# Editing a minibinder against an IS200-like transposase

The target was an IS200-like transposase protein from Lacipirellulaceae, or possibly one domain of it. Its site consisted mainly of helices, bordered by strand and loop residues, and mixed nonpolar surface with charged side chains.

Target sequence: MTPPRQHLEPTRTTWHITFGTYGTRLHGAAAPTVDRNHNQLGSPLLDPCDWRWEADRKRMNFEPRYLTSEQRVLIEASLPDICERGGWSYRTAAAQQDHVHLLVDVETAVHGEKVRRLVKRWLTQSLNPRWPLPKGAVWWAEQGSNIAVKEEAYLNRAYRYVLRQRATAAPDEA

Starting binder sequence: MFNFLKELGIDIRKLRDDEAYALFRLVAKYRREAAERSGSWRLSDDDKRAIRREFREALRELRRARQ

Predicted starting complex, target first:
Amino acid sequence: MTPPRQHLEPTRTTWHITFGTYGTRLHGAAAPTVDRNHNQLGSPLLDPCDWRWEADRKRMNFEPRYLTSEQRVLIEASLPDICERGGWSYRTAAAQQDHVHLLVDVETAVHGEKVRRLVKRWLTQSLNPRWPLPKGAVWWAEQGSNIAVKEEAYLNRAYRYVLRQRATAAPDEA
Amino acid sequence: MFNFLKELGIDIRKLRDDEAYALFRLVAKYRREAAERSGSWRLSDDDKRAIRREFREALRELRRARQ
């Protein structure tokens, strides 16, 4: 079955939002040399994202978090309600063991970074009742990606890509 | 959490992992079908009743298999 063709809405911004689980993503922007204060004494120069994530993990002393099948399915089932809570138009989402994708339309005044932050918060609220975390632990990495979708070719490629990533794909889906 | 599940008397805190998985797959299935029917992921009352019925059946099967 061919997924329905997606069209950009002229009065809204479509965002492709991605974020990882705590401790599982050790990459980020290219290594800027200006901010190296965490690694100046006695260490070789390393990718700043690697050292920042490593320092954060050591301070919190929590294992990297991978989502179970049940958690992935709950996340995918929750995201339409989360988008409604935010006043946003859900298109699709997928939860993998170490990251989440969301395609969503929002009013032009709303930036994708805010959407990503609220989605993480509200997913945490959905997950915690069944899977409470130890004090100080978190579900999500601090950073992520938010790409404003400007072209329908990219929109349709991203839409099909996210559909294939879903934990809730039916057995008869391509 | 899903408010309609509470209205159906389903407390997800009390489910085992396989039971929760079955429930969340049913919810996702019916949301996807609703979107295909009408362009909206919103569940109808018929959809909610079907989820409750199918989940109760899945629960009986899962719990019987554990005996």

All structures and changes in binding described here were computed, and none was measured.

The starting binder laid its second helix across target V73, L74 and P80. The preceding loop met target P129 and R130, while the following loop reached target E84. A script chose the edits, making each design from the running best.

## Design 1: L15I

Given L15I, the design was expected to surpass the starting binder in binding the target. Both leucine and isoleucine at this loop position hydrogen-bonded to target R130 through the backbone, which requires no particular side chain. Elsewhere, binder R31 gained a hydrogen bond to the backbone of target A77, so the benefit may have been indirect. L15I was carried forward.

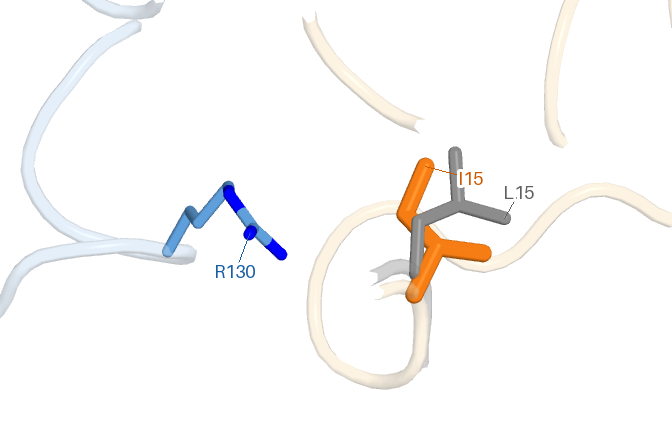
L15I beside target R130, with the old side chain gray, the new one orange and the target residue blue. Here and below, any dashes link polar atoms that lie close in one sampled model; a bond that most other predictions lack is treated as absent in the text.

## Design 2: R13E

With R13E, the model expected greatly diminished binding. The loop arginine had rested against target P129; with glutamate, the binder could not be placed reliably. Glutamate reverses the charge and has a shorter nonpolar stem to lay against proline, and either might have mattered. R13 stayed.

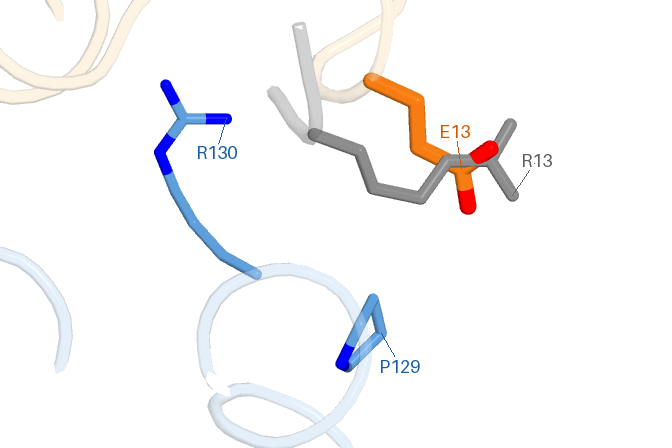
R13E beside target P129 and R130.

## Design 3: E7D, I15G and R31Q

For E7D, I15G and R31Q together, the computed verdict was beneficial. Binder position 7, in the first helix, made no lasting target contact before or after. G15 preserved the backbone hydrogen bond to target R130, and neighboring binder K14 gained one. In the second helix, Q31 kept the bond to the backbone of target A77 but lost arginine's contact with target P80 and salt bridge to target D81. This comparison could not apportion credit, and all three edits were carried forward.

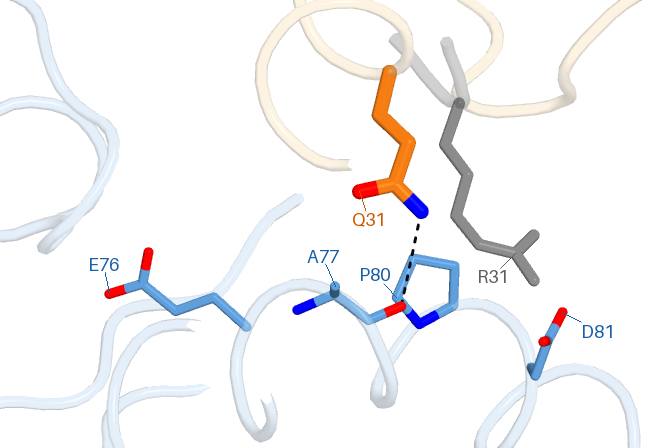
R31Q among target E76, A77, P80 and D81.

## Design 4: Q31R

The Q31R design seemed, by prediction, to bind far less strongly than the running best. Glutamine had bonded to the backbone of target A77, and restoring arginine left no trustworthy pose. Glutamine was therefore favored in this background, though the contacts did not explain why, since arginine had fitted earlier. Q31 stayed.

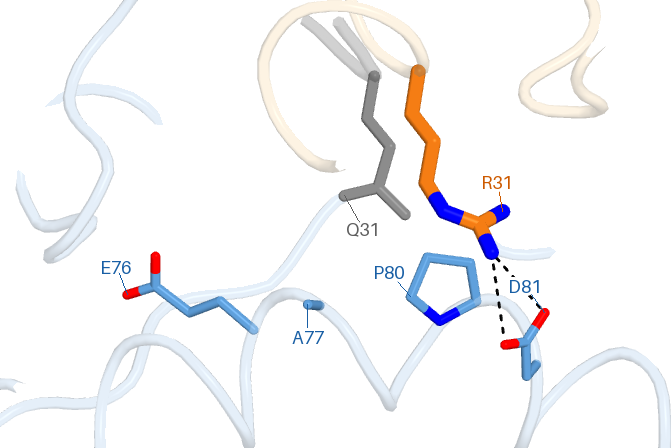
Q31R among target E76, A77, P80 and D81.

## Design 5: W41I

The W41I edit seemed to hurt predicted binding badly. In the running best, this loop tryptophan lay against target P80 and Y90; with isoleucine, the binder's placement became uncertain. A small branched side chain probably could not cover those rings as a broad indole did. The edit was dropped.

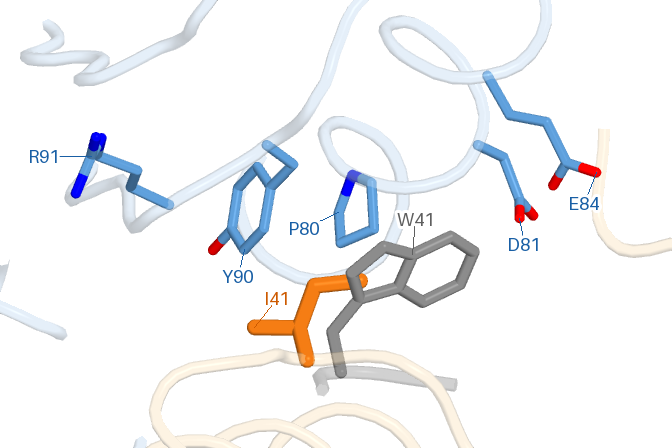
W41I near target P80, D81, E84, Y90 and R91.

## Design 6: E36V

The model suggested that E36V left affinity much lower than before. Both residues, in the second helix, only grazed target M1, so the contacts did not explain the loss. Valine's weaker preference for helices was one possible cause. E36 stayed.

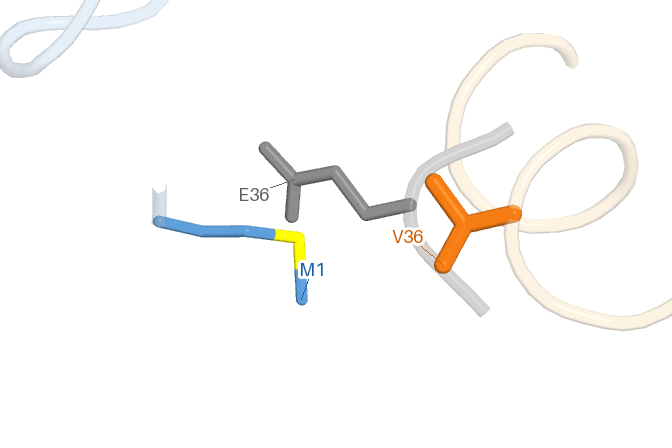
E36V near target M1.

## Design 7: L5R

Given L5R, the design was expected to outdo the running best in binding. Neither side chain at this first-helix position touched the target consistently. However, binder M1 now met target R85, and binder F4 met target L74, suggesting that the edit helped the binder's N-terminal end settle onto the site. L5R was carried forward.

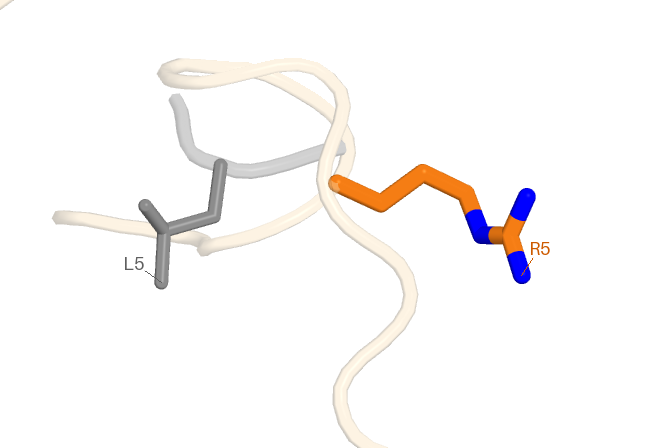
L5R, with the old binder laid onto the new pose and no target residue close enough to draw.

## Design 8: R13M

With R13M, the model expected sharply diminished binding. Methionine kept the loop's contact with target P129, and binder R32 even gained a salt bridge to target E173, so the contacts offered no explanation. Taken with R13E, the result hinted that arginine's charged tip mattered as well as its stem. R13 stayed.

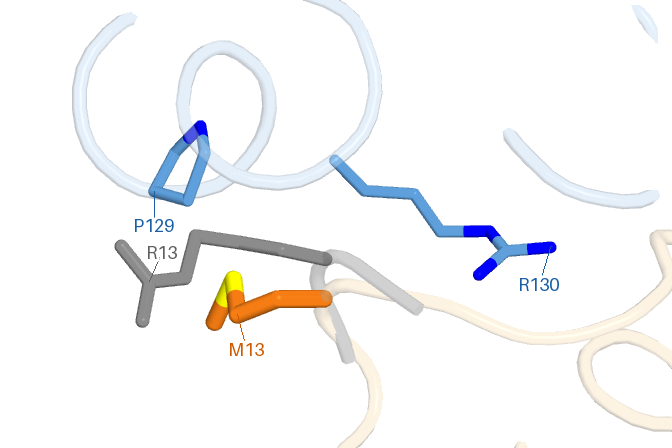
R13M beside target P129 and R130.

## Design 9: F4Y and Q31R

The predicted effect of F4Y with Q31R was beneficial. In the first helix, tyrosine retained phenylalanine's contact with target L74. R31 kept glutamine's hydrogen bond to the backbone of target A77 and added contact with target P80, while binder V27 and A28 closed onto target A77.

Q31R had been strongly disfavored in design 4, but here R5 and Y4 accompanied it. Its effect apparently depended on the surrounding sequence, and neither new edit could be credited alone. Both were carried forward.

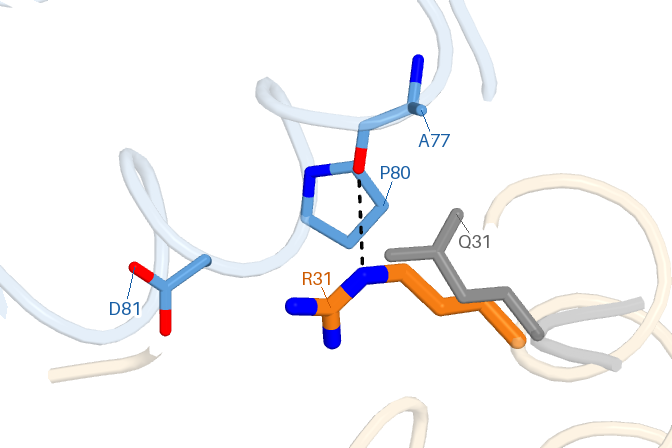
Q31R beside target A77, P80 and D81.

## Design 10: M1N and R13W

In the model, the design with M1N and R13W appeared to bind much more weakly than the running best. Binder M1, at the chain's start, had lain against target D81 and R85, and loop residue R13 against target P129. No dependable pose emerged afterward. Losing R13 was a plausible cause given the earlier designs, but M1N could also have contributed. Neither edit was kept.

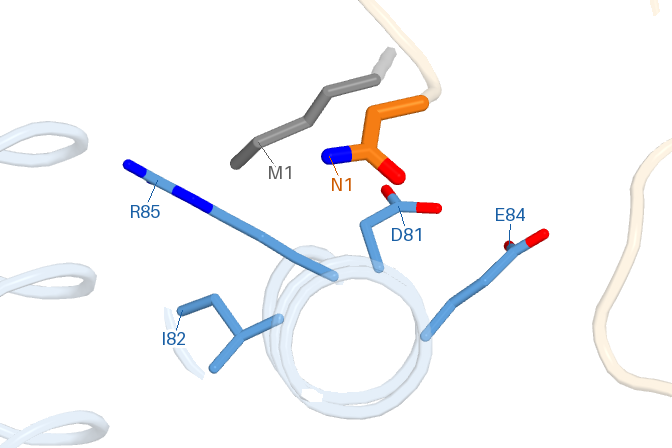
M1N near target D81, I82, E84 and R85.

## Design 11: R13Q, R25L and R32E

Together, R13Q, R25L and R32E seemed to do severe harm to computed binding. Binder R13 had touched target P129. In the second helix, R25 had leaned on target V73 and hydrogen-bonded to the backbone of target A167, while R32 bonded to that of target T168. The edited binder had no reliable placement.

Glutamate might have relieved repulsion between binder R32 and target R166, but neither its side chain nor leucine's can donate arginine's hydrogen bonds. The effects could not be separated, and all three edits were dropped.

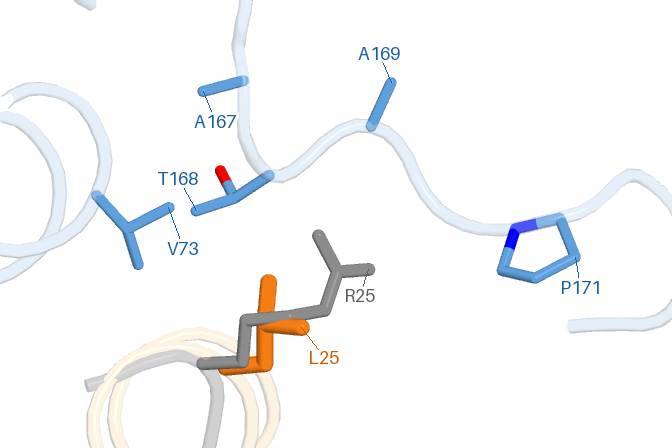
R25L, laid onto the earlier design's pose, near target V73, A167, T168, A169 and P171.

## Design 12: R31N

The model suggested that R31N left affinity far lower. Arginine had reached from the second helix to target P80 and the backbone of target A77. Asparagine held no persistent contact, and the binder adopted a different pose. Being shorter than both arginine and glutamine, it may have been unable to reach that backbone. R31 stayed.

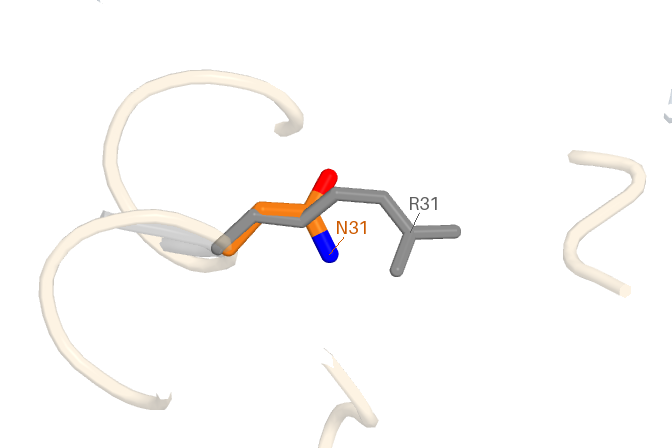
R31N, with the old binder laid onto the new pose and no target residue near enough to show.

## Design 13: F24Y and R42P

Given F24Y and R42P, the design was expected to fall well short of the running best in binding. Binder F24, in the second helix, had covered target V73 and L74, and loop residue R42 had formed a salt bridge with target E84. The new pose was uncertain. Tyrosine may have pushed a hydroxyl into a nonpolar patch, while proline removed the charge and constrained the loop. Either could have been responsible, and both were dropped.

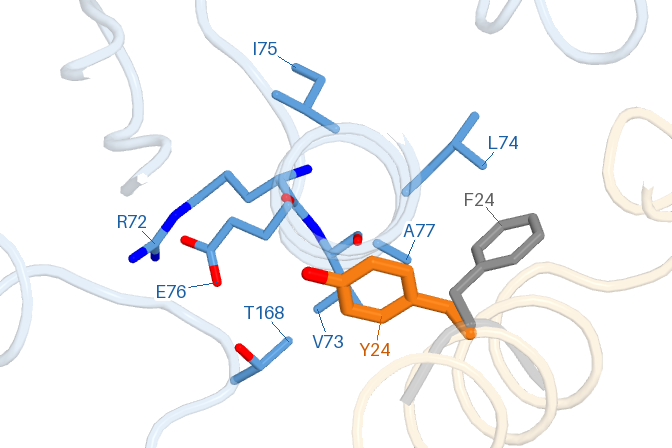
F24Y, laid onto the earlier design's pose, near target residues including V73, L74, A77 and T168.

## Design 14: M1F

With M1F, the model expected much poorer binding. The binder's terminal methionine had fitted against target D81 and R85, whereas phenylalanine gave no convincing pose. A flexible chain may have suited that charged surface better than a rigid ring. Binder M1 stayed.

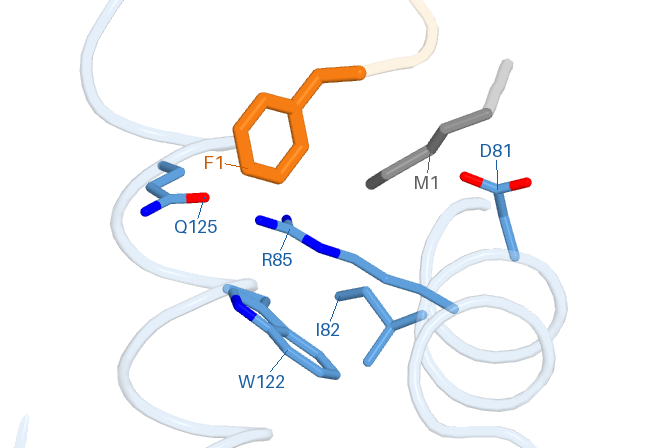
M1F, laid onto the earlier design's pose, near target D81, I82, R85, W122 and Q125.

## Design 15: F2L, R16M and A28P

For F2L, R16M and A28P, the computed verdict was strongly detrimental. Binder loop residues F2 and R16 had made backbone hydrogen bonds to target D81 and R130, respectively, and binder A28 had nestled against target A77 and T168. Afterward, the model could not settle on a complex. Proline within the second helix was a natural suspect, because it interrupts helical hydrogen bonding, but it was not tested alone. None of the edits was kept.

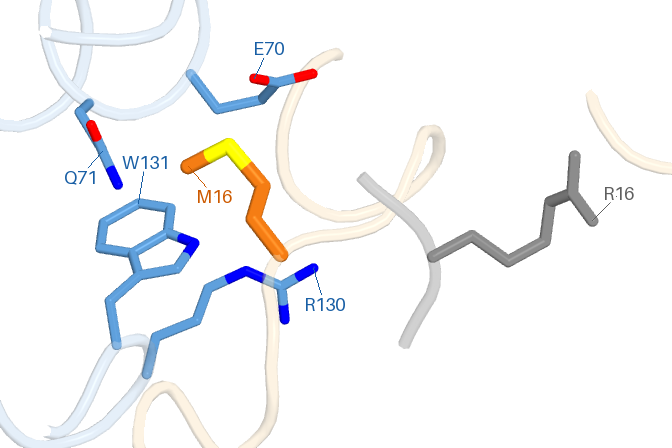
R16M, laid onto the earlier design's pose, near target E70, Q71, R130 and W131.

## Design 16: Y4L, Y21F and V27D

The design with Y4L, Y21F and V27D was predicted to bind far less strongly than the running best. Binder Y4 had touched target L74. Along the second helix, Y21 had covered target S69, E70 and V73, and V27 had met target A77. No reliable pose remained. Placing aspartate against a nonpolar alanine may have been costly, although losing the Y4 ring or Y21 hydroxyl could also have mattered. These edits were dropped.

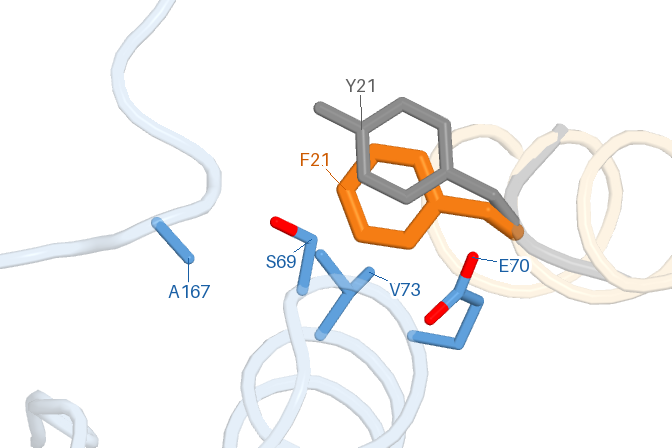
Y21F, laid onto the earlier design's pose, near target S69, E70, V73 and A167.

## The resulting binder

Design 9 was the overall best, with a confidently modelled interface and predicted binding far better than at the start. It differed from the starting binder by F4Y, L5R, E7D and L15G, position 31 having returned to arginine.

Final binder sequence: MFNYRKDLGIDIRKGRDDEAYALFRLVAKYRREAAERSGSWRLSDDDKRAIRREFREALRELRRARQ

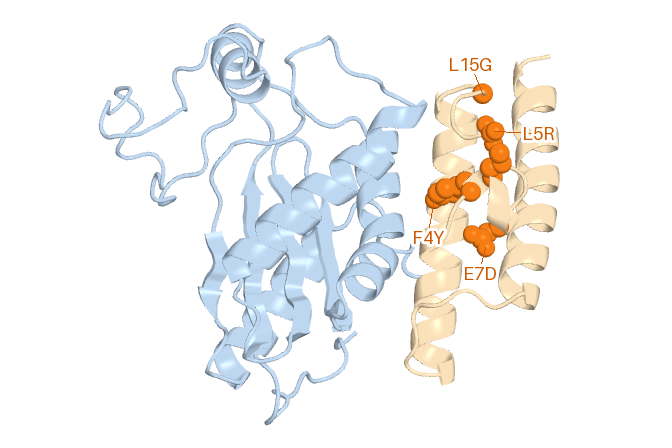
The whole final complex, with the target pale blue, the binder pale orange and side chains that differ from the start as orange spheres.

## What this target wanted from a binder

The predictions favored a second helix with aromatic Y21 and F24 over target V73 and its neighbors, and compact nonpolar V27 and A28 against target A77. Long hydrogen-bond donors at binder positions 25, 31 and 32 reached the target backbone. Of these helix positions, only 31 was edited alone: it accepted arginine or glutamine depending on context, while asparagine fared poorly.

Around that helix, the favored binder held target R130 with the backbone of residues 12 to 16 and a salt bridge from D17. Single edits supported arginine at binder position 13, tryptophan at 41 and methionine at 1. The preferred design also had an aromatic residue at binder position 4 against target L74, arginine at 5, and binder R42 paired with target E84.

The predictions argued against replacing binder R13, shrinking W41 to isoleucine, or introducing M1F or E36V. Less directly, combined edits cautioned against proline in the second helix and added polar groups facing the target's nonpolar patch.